# An antibody Fv against a DUF2577 domain-containing protein

The starting design was an antibody Fv set against strands and loops of a DUF2577 domain-containing protein from Oscillospiraceae.

Target: MSRWAVEMAEALRGDGSGGADGSWRFATVNTASPLTIKAHDQVISKYLYKSASLSLQAGDEVLVYETGVAFYIIAKVVPV

Starting design: VH: QVQLQQSDAELVKPGASVKISCKASGYTFTSDYMHWAKQKPEQGLEWIGYINISNGRTKYNEKFKGKATLTADKSSSTAYMQLNSLTSEDSAVYFCKRFYDDHWGQGTTLTVSS VL: DIQMTQSPASLSVSVGETVTITCRASENIYNFLAWYQQKQGKSPQLLVYAAKKLDDGVPSRFSGSGSGTQYSLKINSLQSEDFGSYYCQHNQSTTLTFGGGTRLEIK

This is the structural model for those sequences.
Amino acid sequence: MSRWAVEMAEALRGDGSGGADGSWRFATVNTASPLTIKAHDQVISKYLYKSASLSLQAGDEVLVYETGVAFYIIAKVVPV
Amino acid sequence: QVQLQQSDAELVKPGASVKISCKASGYTFTSDYMHWAKQKPEQGLEWIGYINISNGRTKYNEKFKGKATLTADKSSSTAYMQLNSLTSEDSAVYFCKRFYDDHWGQGTTLTVSS
Amino acid sequence: DIQMTQSPASLSVSVGETVTITCRASENIYNFLAWYQQKQGKSPQLLVYAAKKLDDGVPSRFSGSGSGTQYSLKINSLQSEDFGSYYCQHNQSTTLTFGGGTRLEIK
């Protein structure tokens, strides 16, 4: 299991053993190919990772786990 | 036009403390992170840690816990690294780097000499 | 902690040659790997992230490859501006570790 997956599992459990340093946030897909997202007032194009099964297009709203070293796009969210 | 301007070179005595500054311009400082790295002469890069500017939370390389303290002042768009209990092993060039894009400060040379 | 072993430590080569620098991680780092270039007296600059993705403005003569624990940076047809030091760096987790570096010198 990758270390970021372990880090995320620790953050979700909240067990406090090393503390999760990242933050959960929403972002908007800016372009799909190449993949970029808009976070705060910036277009982010580097250190982006996503769940392999995600299919993204411009305008999609995504849940992102952001650390000081990478952005992990976890899910697409839609209103129901 | 993103710029990270670091403070001038420092010459200090062993046992002292120093505070190196990194003033940011040309981007939204308060929503980013600031990383710090150390490079001794003819040696490689070592990561020291980062600070999340938005909330002040820090992450340190274990080697630098107790040696380095990272802070930031949102109103002046300046990040700081304080180094304590200086020895000759702390003599190095220190760099700041933002996270969202690849922008580095110019480096600050610290010389610890008696 | 994840150990990064970079080789070779130095190379003497001529302009026009092809160079390969390798980086080995002590465990799988799932392509969470970057390559940096540092010219003498300058700050480091990102070349490659996610093992294979060239940063904006990086010439196509640079390429990253590998997976798992073994990664490489290849420089085709070296130019005079390519001499300097190269570092790999993992970013799997919330921490970072640099490789020991490779100094690339003119033969």
């Amino acid at each position: 299991m990758s270390r970021w997956a372990v880090e995320m599992a620790e953050a979700l459990r909240g067990d406090g053993s090393g503390g999760a340093d990242g933050s959960w946030r929403f972002a908007t897909v800016n372009t799909a190919s190449p993949l970029t997202i808009k976070a705060h007032d910036q277009v982010i194009s580097k250190y982006l990772y996503k769940s392999a099964s995600l299919s993204l297009q411009a305008g999609d709203e995504v849940l992102v786990y952001e650390t000081g070293v990478a952005f992990y796009i976890i899910a697409k969210v839609v209103p129901v | 036009q993103v710029q990270l301007q670091q403070s001038d070179a420092e010459l200090v005595k062993p046992g002292a403390s120093v505070k190196i500054s990194c003033k940011a311009s040309g981007y939204t400082f308060t929503s980013d992170y600031m990383h710090w790295a150390k490079q001794k002469p003819e040696q490689g890069l070592e990561w020291i840690g980062y600070i999340n500017i938005s909330n002040g939370r820090t992450k340190y390389n274990e080697k630098f816990k107790g040696k380095a303290t990272l802070t930031a002042d949102k109103s002046s768009s300046t990040a700081y690294m304080q180094l304590n209990s200086l020895t000759s092993e702390d003599s190095a060039v220190y760099f700041c780097k933002r996270f969202y894009d690849d922008h580095w400060g110019q480096g600050t040379t610290l010389t610890v000499s008696s | 902690d994840i150990q990064m072993t970079q080789s070779p430590a130095s190379l003497s080569v001529s302009v026009g040659e092809t160079v390969t620098i390798t980086c080995r991680a002590s465990e799988n780092i799932y392509n969470f790997l970057a390559w940096y270039q540092q010219k003498q007296g300058k700050s480091p600059q990102l070349l490659v992230y996610a093992a294979k993705k060239l940063d904006d403005g990086v010439p196509s003569r640079f390429s990253g490859s590998g997976s798992g624990t073994q990664y490489s940076l290849k420089i085709n047809s070296l130019q005079s501006e390519d001499f300097g030091s190269y570092y790999c760096q993992h970013n799997q987790s919330t921490t970072l570790t640099f490789g020991g570096g490779t100094r690339l010198e003119i033969k």

H: and L: mark the heavy and light chains, numbered sequentially; unprefixed residues are the target's. CDR-H3 lay against Tyr47 and the Glu66–Phe71 stretch, while the light chain met Lys46, Tyr49 and the N-terminus. Every structure and outcome here was a computer prediction, not a measurement. Each mutant was built on the best design so far, called the reference.

## Around the Thr67–Ala70 loop

We began with H:p.Phe99Tyr + H:p.Asp101Ser. H:Phe99 had rested against Tyr47 and Gly68–Phe71, and H:Asp101 had formed a salt bridge with Lys46. The modelled interaction got weaker. The tyrosine hydrogen-bonded to the loop backbone but left Tyr47, and the serine made no lasting contact. The new bonds perhaps could not repay those losses.

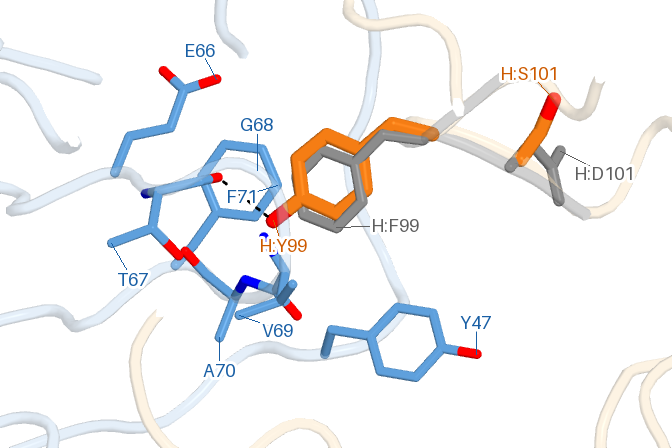
H:p.Phe99Tyr + H:p.Asp101Ser beside Tyr47 and Glu66–Phe71, with old side chains gray, new ones orange and target residues blue. These views use one predicted model apiece and draw its polar contacts as dashes; the description keeps to bonds found in a majority of the models.

In H:p.Tyr33Leu + L:p.Leu96Met, the tyrosine had covered Glu66–Gly68 and hydrogen-bonded to Glu66, while the leucine had touched Val69. The pair was predicted to diminish binding. Methionine kept Val69, but H:Leu33 reached only Gly68. Leucine cannot hydrogen-bond to a carboxylate, a plausible cause.

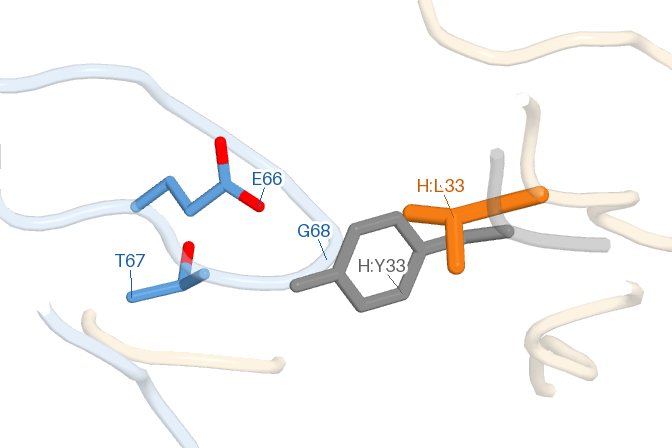
H:p.Tyr33Leu with Glu66, Thr67 and Gly68.

Next came H:p.Ser31Asp + L:p.Phe32Trp. The serine had touched His40, and the phenylalanine Trp4, Tyr49 and Tyr72. This was predicted to be tolerated, without gain. The new residues hydrogen-bonded to His40 and Tyr49 respectively, but L:Tyr36 lost its bond to Tyr47, possibly offsetting them.

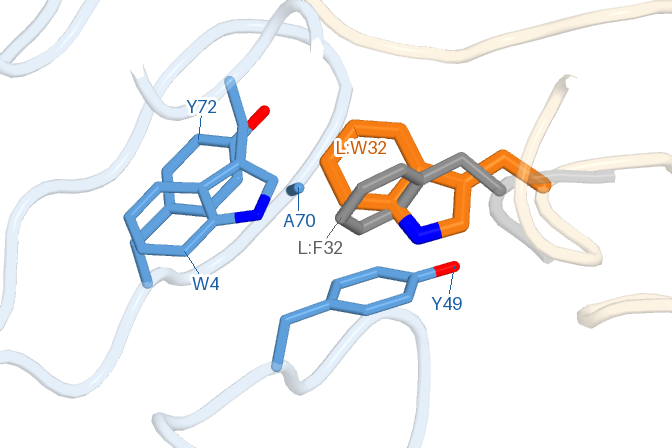
L:p.Phe32Trp among Trp4, Tyr49, Ala70 and Tyr72.

H:p.Tyr33His + L:p.Asp55Thr replaced the tyrosine bonded to Glu66 and an aspartate paired with Lys46. By the model, this mutant was less likely to bind. Histidine still touched Glu66 and threonine Lys46, but the hydrogen bond and salt bridge were gone. Either loss could have mattered.

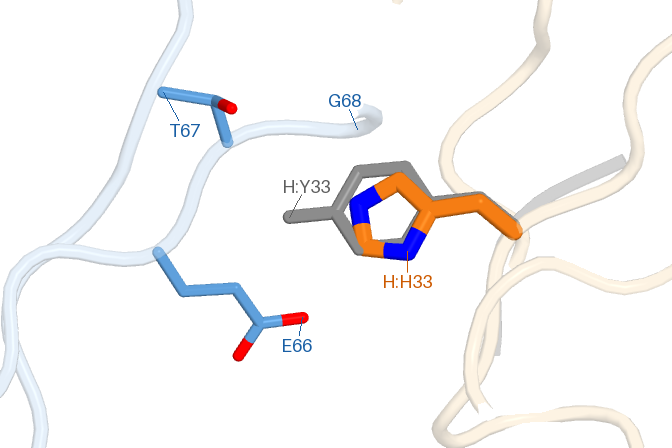
H:p.Tyr33His next to Glu66–Gly68.

With H:p.Arg98Gly + H:p.Phe99Trp, we changed an arginine that grazed Gln42 and the phenylalanine between Tyr47 and the loop. The prediction was that this would be harmful. Tryptophan kept the same partners, glycine had none, and H:Asp101 let go of Lys46. A bulkier ring or a more flexible backbone may have unsettled CDR-H3.

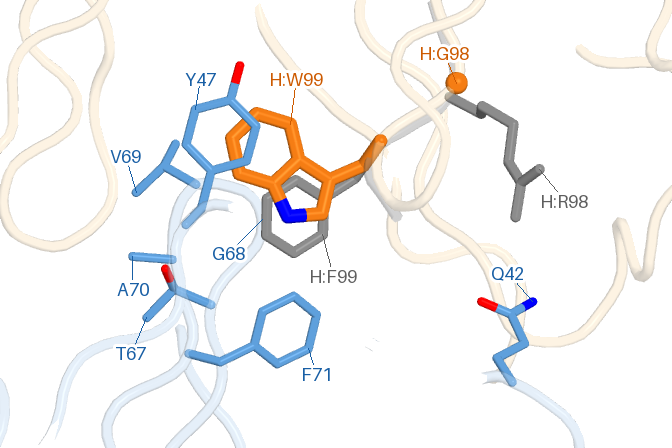
H:p.Arg98Gly + H:p.Phe99Trp with Gln42, Tyr47 and Thr67–Phe71.

H:p.Tyr50Lys + H:p.Tyr100Gly removed two rings. H:Tyr50 had lain on Gly68; H:Tyr100 had hydrogen-bonded to His40 and Glu66 and contacted Gln42, Ile44 and Phe71. The modelled interaction weakened. Lysine gained a salt bridge to Asp21 and a bond to the Thr67 backbone, but glycine merely brushed Lys46. Uncovering the hydrophobic Ile44 and Phe71 was probably costly.

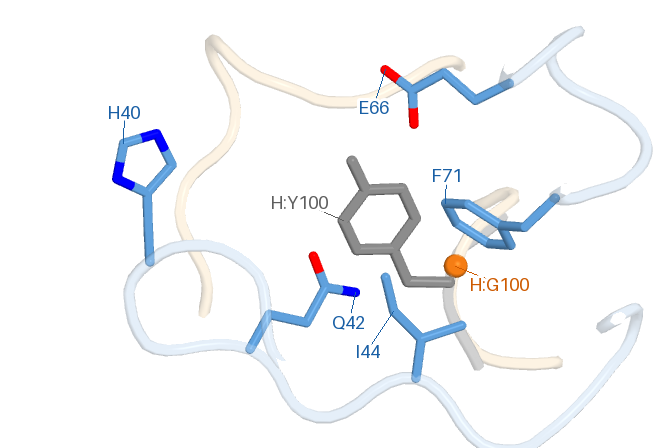
H:p.Tyr100Gly near His40, Gln42, Ile44, Glu66 and Phe71.

## The N-terminal segment, Asp21 and Tyr49

In L:p.Gln92Lys + L:p.Thr95Pro, the glutamine had contacted Ser2 and Arg3, and the threonine had just reached Val69. Predicted binding was essentially unchanged. Lysine only skimmed Glu10 and Tyr72, and proline had no stable partner. Other light-chain contacts with Arg3 and Trp4 vanished, suggesting that the N-terminus contributed little.

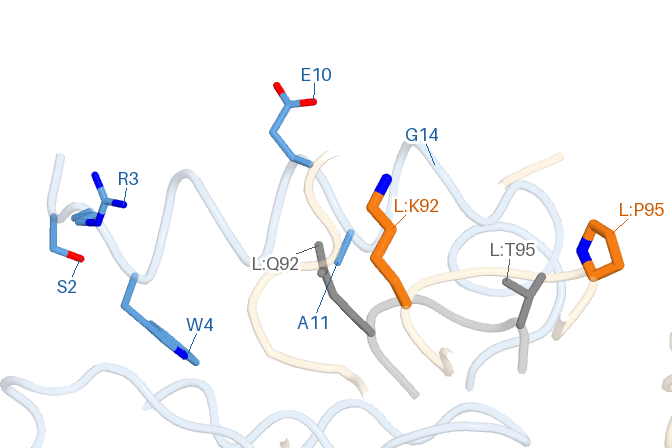
L:p.Gln92Lys + L:p.Thr95Pro with Ser2–Trp4, Glu10, Ala11 and Gly14.

H:p.Tyr33Ser + H:p.Arg57Trp + L:p.Ser93Gly altered the tyrosine on Glu66, an arginine bonded to Asp21 and the Ala20 backbone, and a serine against Arg3. The combination was predicted to be severely damaging. H:Ser33 lost its hold on the target, tryptophan touched only Ala20, and glycine made a backbone bond to Tyr72. Releasing Glu66 and Asp21 together may explain the drop.

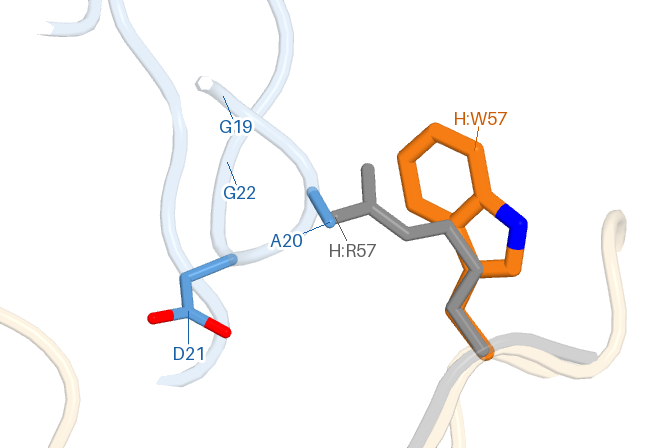
H:p.Arg57Trp beside Gly19–Gly22.

H:p.Tyr33Trp + H:p.Arg57Leu revisited those partners of Glu66 and Asp21. The pair was predicted to be harmless, though no improvement. Tryptophan preserved the Glu66 hydrogen bond, covered the loop and added Gly22; leucine touched Asp21 without a salt bridge. That bridge thus seemed dispensable here, while H:33 apparently wanted a large ring able to bond to Glu66.

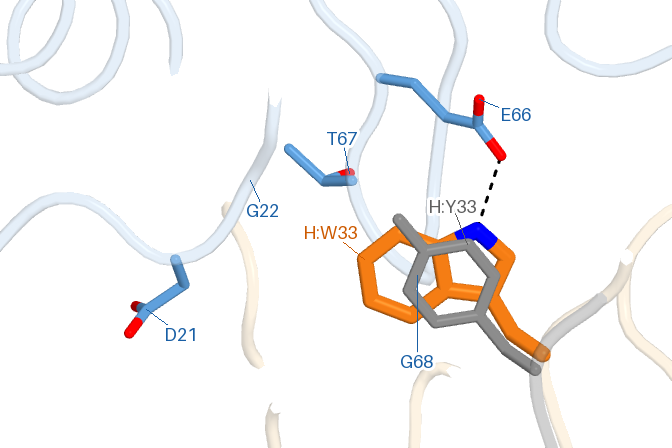
H:p.Tyr33Trp with Asp21, Gly22 and Glu66–Gly68.

Then came H:p.Ser31Thr + H:p.Tyr50Phe + L:p.Phe32Arg. The old residues had touched His40, Gly68, and the aromatic Trp4, Tyr49 and Tyr72, respectively. This mutant was predicted to boost binding and became the reference. Threonine kept His40, phenylalanine kept Gly68, and arginine retained only Tyr49. The Fv shifted, losing Arg3 contacts while H:Asn52 hydrogen-bonded to Ser23 and H:Lys59 paired with Asp15. The new seating may have helped, but no single mutation could be credited.

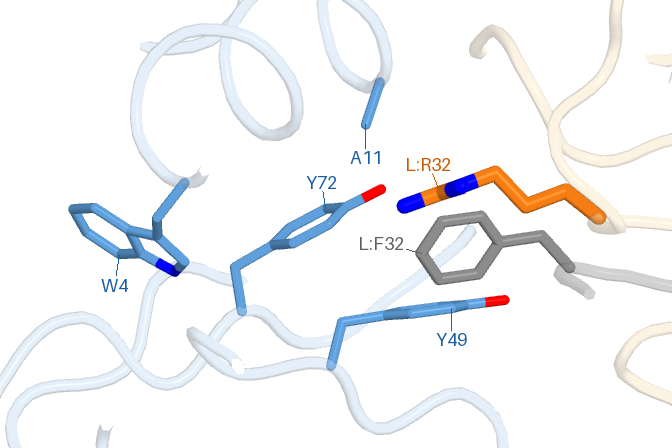
L:p.Phe32Arg with Trp4, Ala11, Tyr49 and Tyr72.

## Ile44, Tyr47, Phe71 and their surroundings

On this reference we tried H:p.Thr28Ser + H:p.Asn55Ser + H:p.Phe99Thr. H:Thr28 now engaged Gln42, H:Asn55 grazed Ser23, and H:Phe99 lay along Gly68–Phe71. The mutations were predicted to diminish binding. H:Ser28 kept Gln42, while H:Ser55 had no regular partner. H:Thr99 bonded to the Gly68 backbone but left Ala70; a small polar residue probably filled this largely nonpolar site poorly.

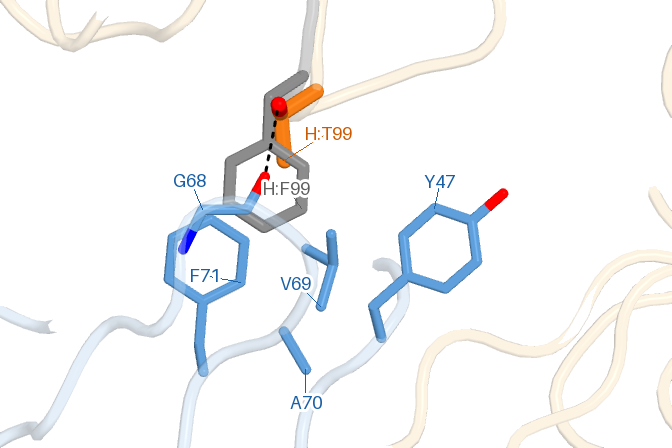
H:p.Phe99Thr against Tyr47 and Gly68–Phe71.

In L:p.Tyr30Gln + L:p.Tyr49Val + L:p.Asn91Met, L:Tyr30 had been free of lasting contacts, L:Tyr49 had leaned on Lys46 and Tyr47, and L:Asn91 had bonded to the Val69 backbone. The modelled interaction stayed about as strong. Glutamine reached Arg3 and the Trp4 backbone, valine kept both partners, and methionine traded the hydrogen bond for contact with Tyr47. Gains and losses may have balanced.

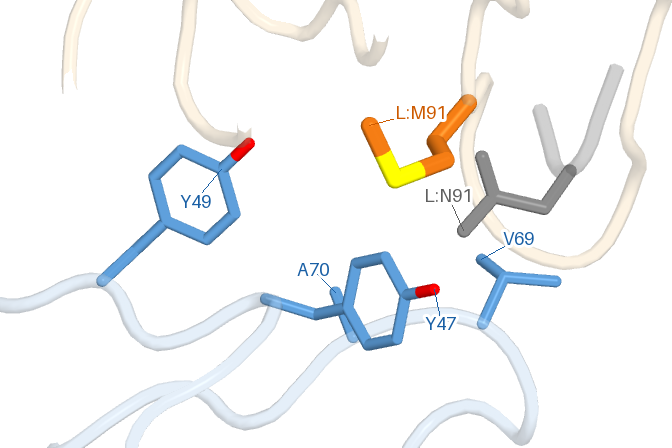
L:p.Asn91Met with Tyr47, Tyr49, Val69 and Ala70.

H:p.Phe99Leu + H:p.Tyr100Ile exchanged neighbouring aromatics. H:Phe99 had lined Gly68–Phe71; H:Tyr100 had bonded to Arg25 and Glu66 and touched Gln42, Ile44 and Phe71. The exchange was predicted to be advantageous, and this became the reference. Leucine reached Tyr47 while holding Gly68, Val69 and Phe71, and isoleucine settled against Ile44 and Phe71. With the tyrosine's hydrogen bonds gone, hydrophobic fit appeared to count for more.

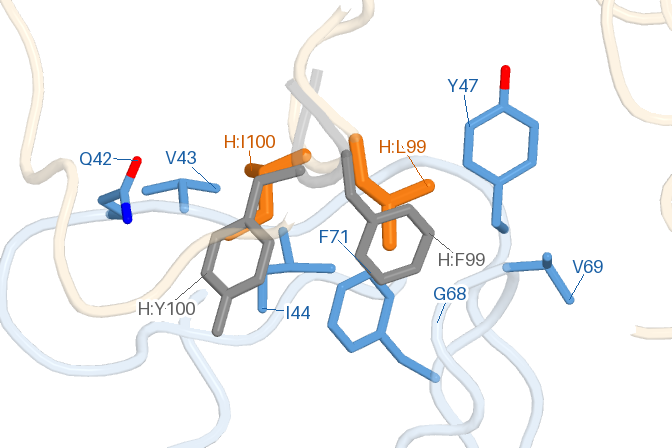
H:p.Phe99Leu + H:p.Tyr100Ile among Gln42–Ile44, Tyr47, Gly68, Val69 and Phe71.

H:p.Leu99Ile + L:p.Thr94Asp changed that leucine between Tyr47 and the loop, along with a threonine touching Thr67. The mutant was far less likely to bind, by the model. Isoleucine kept only Tyr47, aspartate hardly reached Gly19, and the Fv moved, breaking the bond from H:Tyr33 to Glu66. Isoleucine's branch near the backbone may have fitted badly, or the added charge may have been unwelcome near acidic target residues.

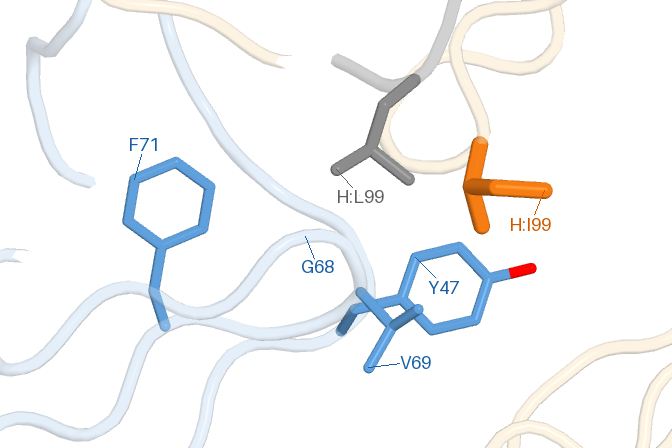
H:p.Leu99Ile with Tyr47, Gly68, Val69 and Phe71.

L:p.Tyr30Val + L:p.Thr95Pro replaced residues with no persistent target contact. The modelled interaction got stronger, making this the reference. Neither new residue engaged the target; elsewhere, H:Asp102 met Tyr47, while H:Asp101 left Lys46 and L:Thr94 left Thr67. These contacts did not clearly explain the gain. Proline might have stiffened CDR-L3, although it had brought no benefit alongside L:p.Gln92Lys.

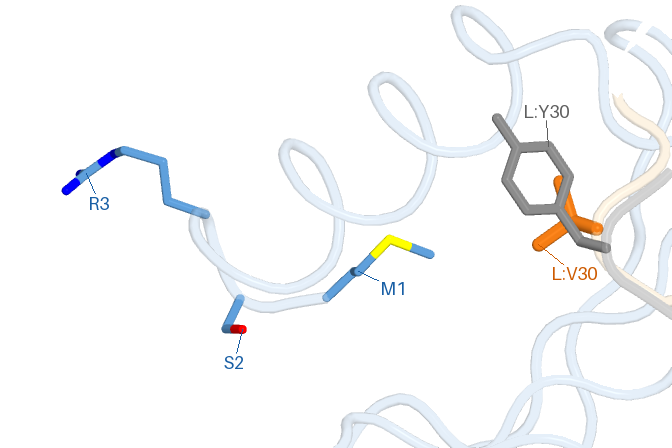
L:p.Tyr30Val near Met1, Ser2 and Arg3.

## The interface as a whole

That mutant was the best overall, with a confidently modelled interface and much stronger predicted binding than the start. It carried H:p.Ser31Thr + H:p.Tyr50Phe + H:p.Phe99Leu + H:p.Tyr100Ile + L:p.Tyr30Val + L:p.Phe32Arg + L:p.Thr95Pro.

Final design: VH: QVQLQQSDAELVKPGASVKISCKASGYTFTTDYMHWAKQKPEQGLEWIGFINISNGRTKYNEKFKGKATLTADKSSSTAYMQLNSLTSEDSAVYFCKRLIDDHWGQGTTLTVSS VL: DIQMTQSPASLSVSVGETVTITCRASENIVNRLAWYQQKQGKSPQLLVYAAKKLDDGVPSRFSGSGSGTQYSLKINSLQSEDFGSYYCQHNQSTPLTFGGGTRLEIK

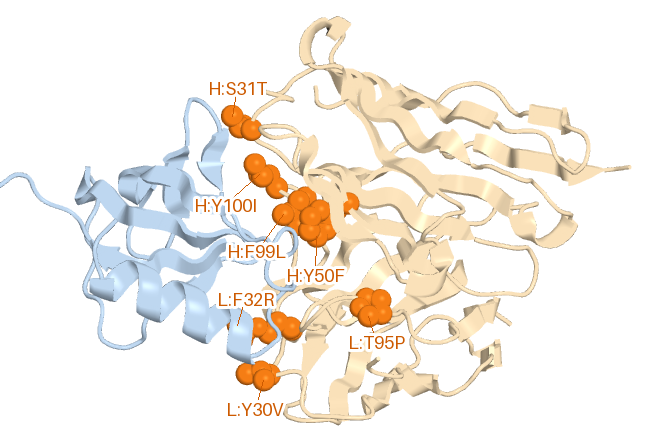
The final complex, with the target pale blue, the binder pale orange and side chains differing from the start as orange spheres.

Since mutations always came in groups, preferences at single positions remained inferences. The predictions favored a hydrophobic centre, with leucine at H:99 against Tyr47, Gly68, Val69 and Phe71, and isoleucine at H:100 against Ile44 and Phe71. Beside it, they favored tyrosine or tryptophan at H:33 to hydrogen-bond to Glu66, and a ring at H:50 over Gly68.

Polar contacts framed that centre: H:His35 and L:Asn91 bonded to the loop backbone, L:Arg32 to Tyr72, and H:Arg57 and L:Asp55 paired with Asp21 and Lys46. Contacts with the target's N-terminus appeared expendable.

The predictions argued against mutants that shrank H:33, put glycine at H:100, or placed a larger ring, threonine or isoleucine at H:99. Overall, they favored a close nonpolar fit around Val69 and Phe71, with Glu66 held, over simply adding hydrogen bonds.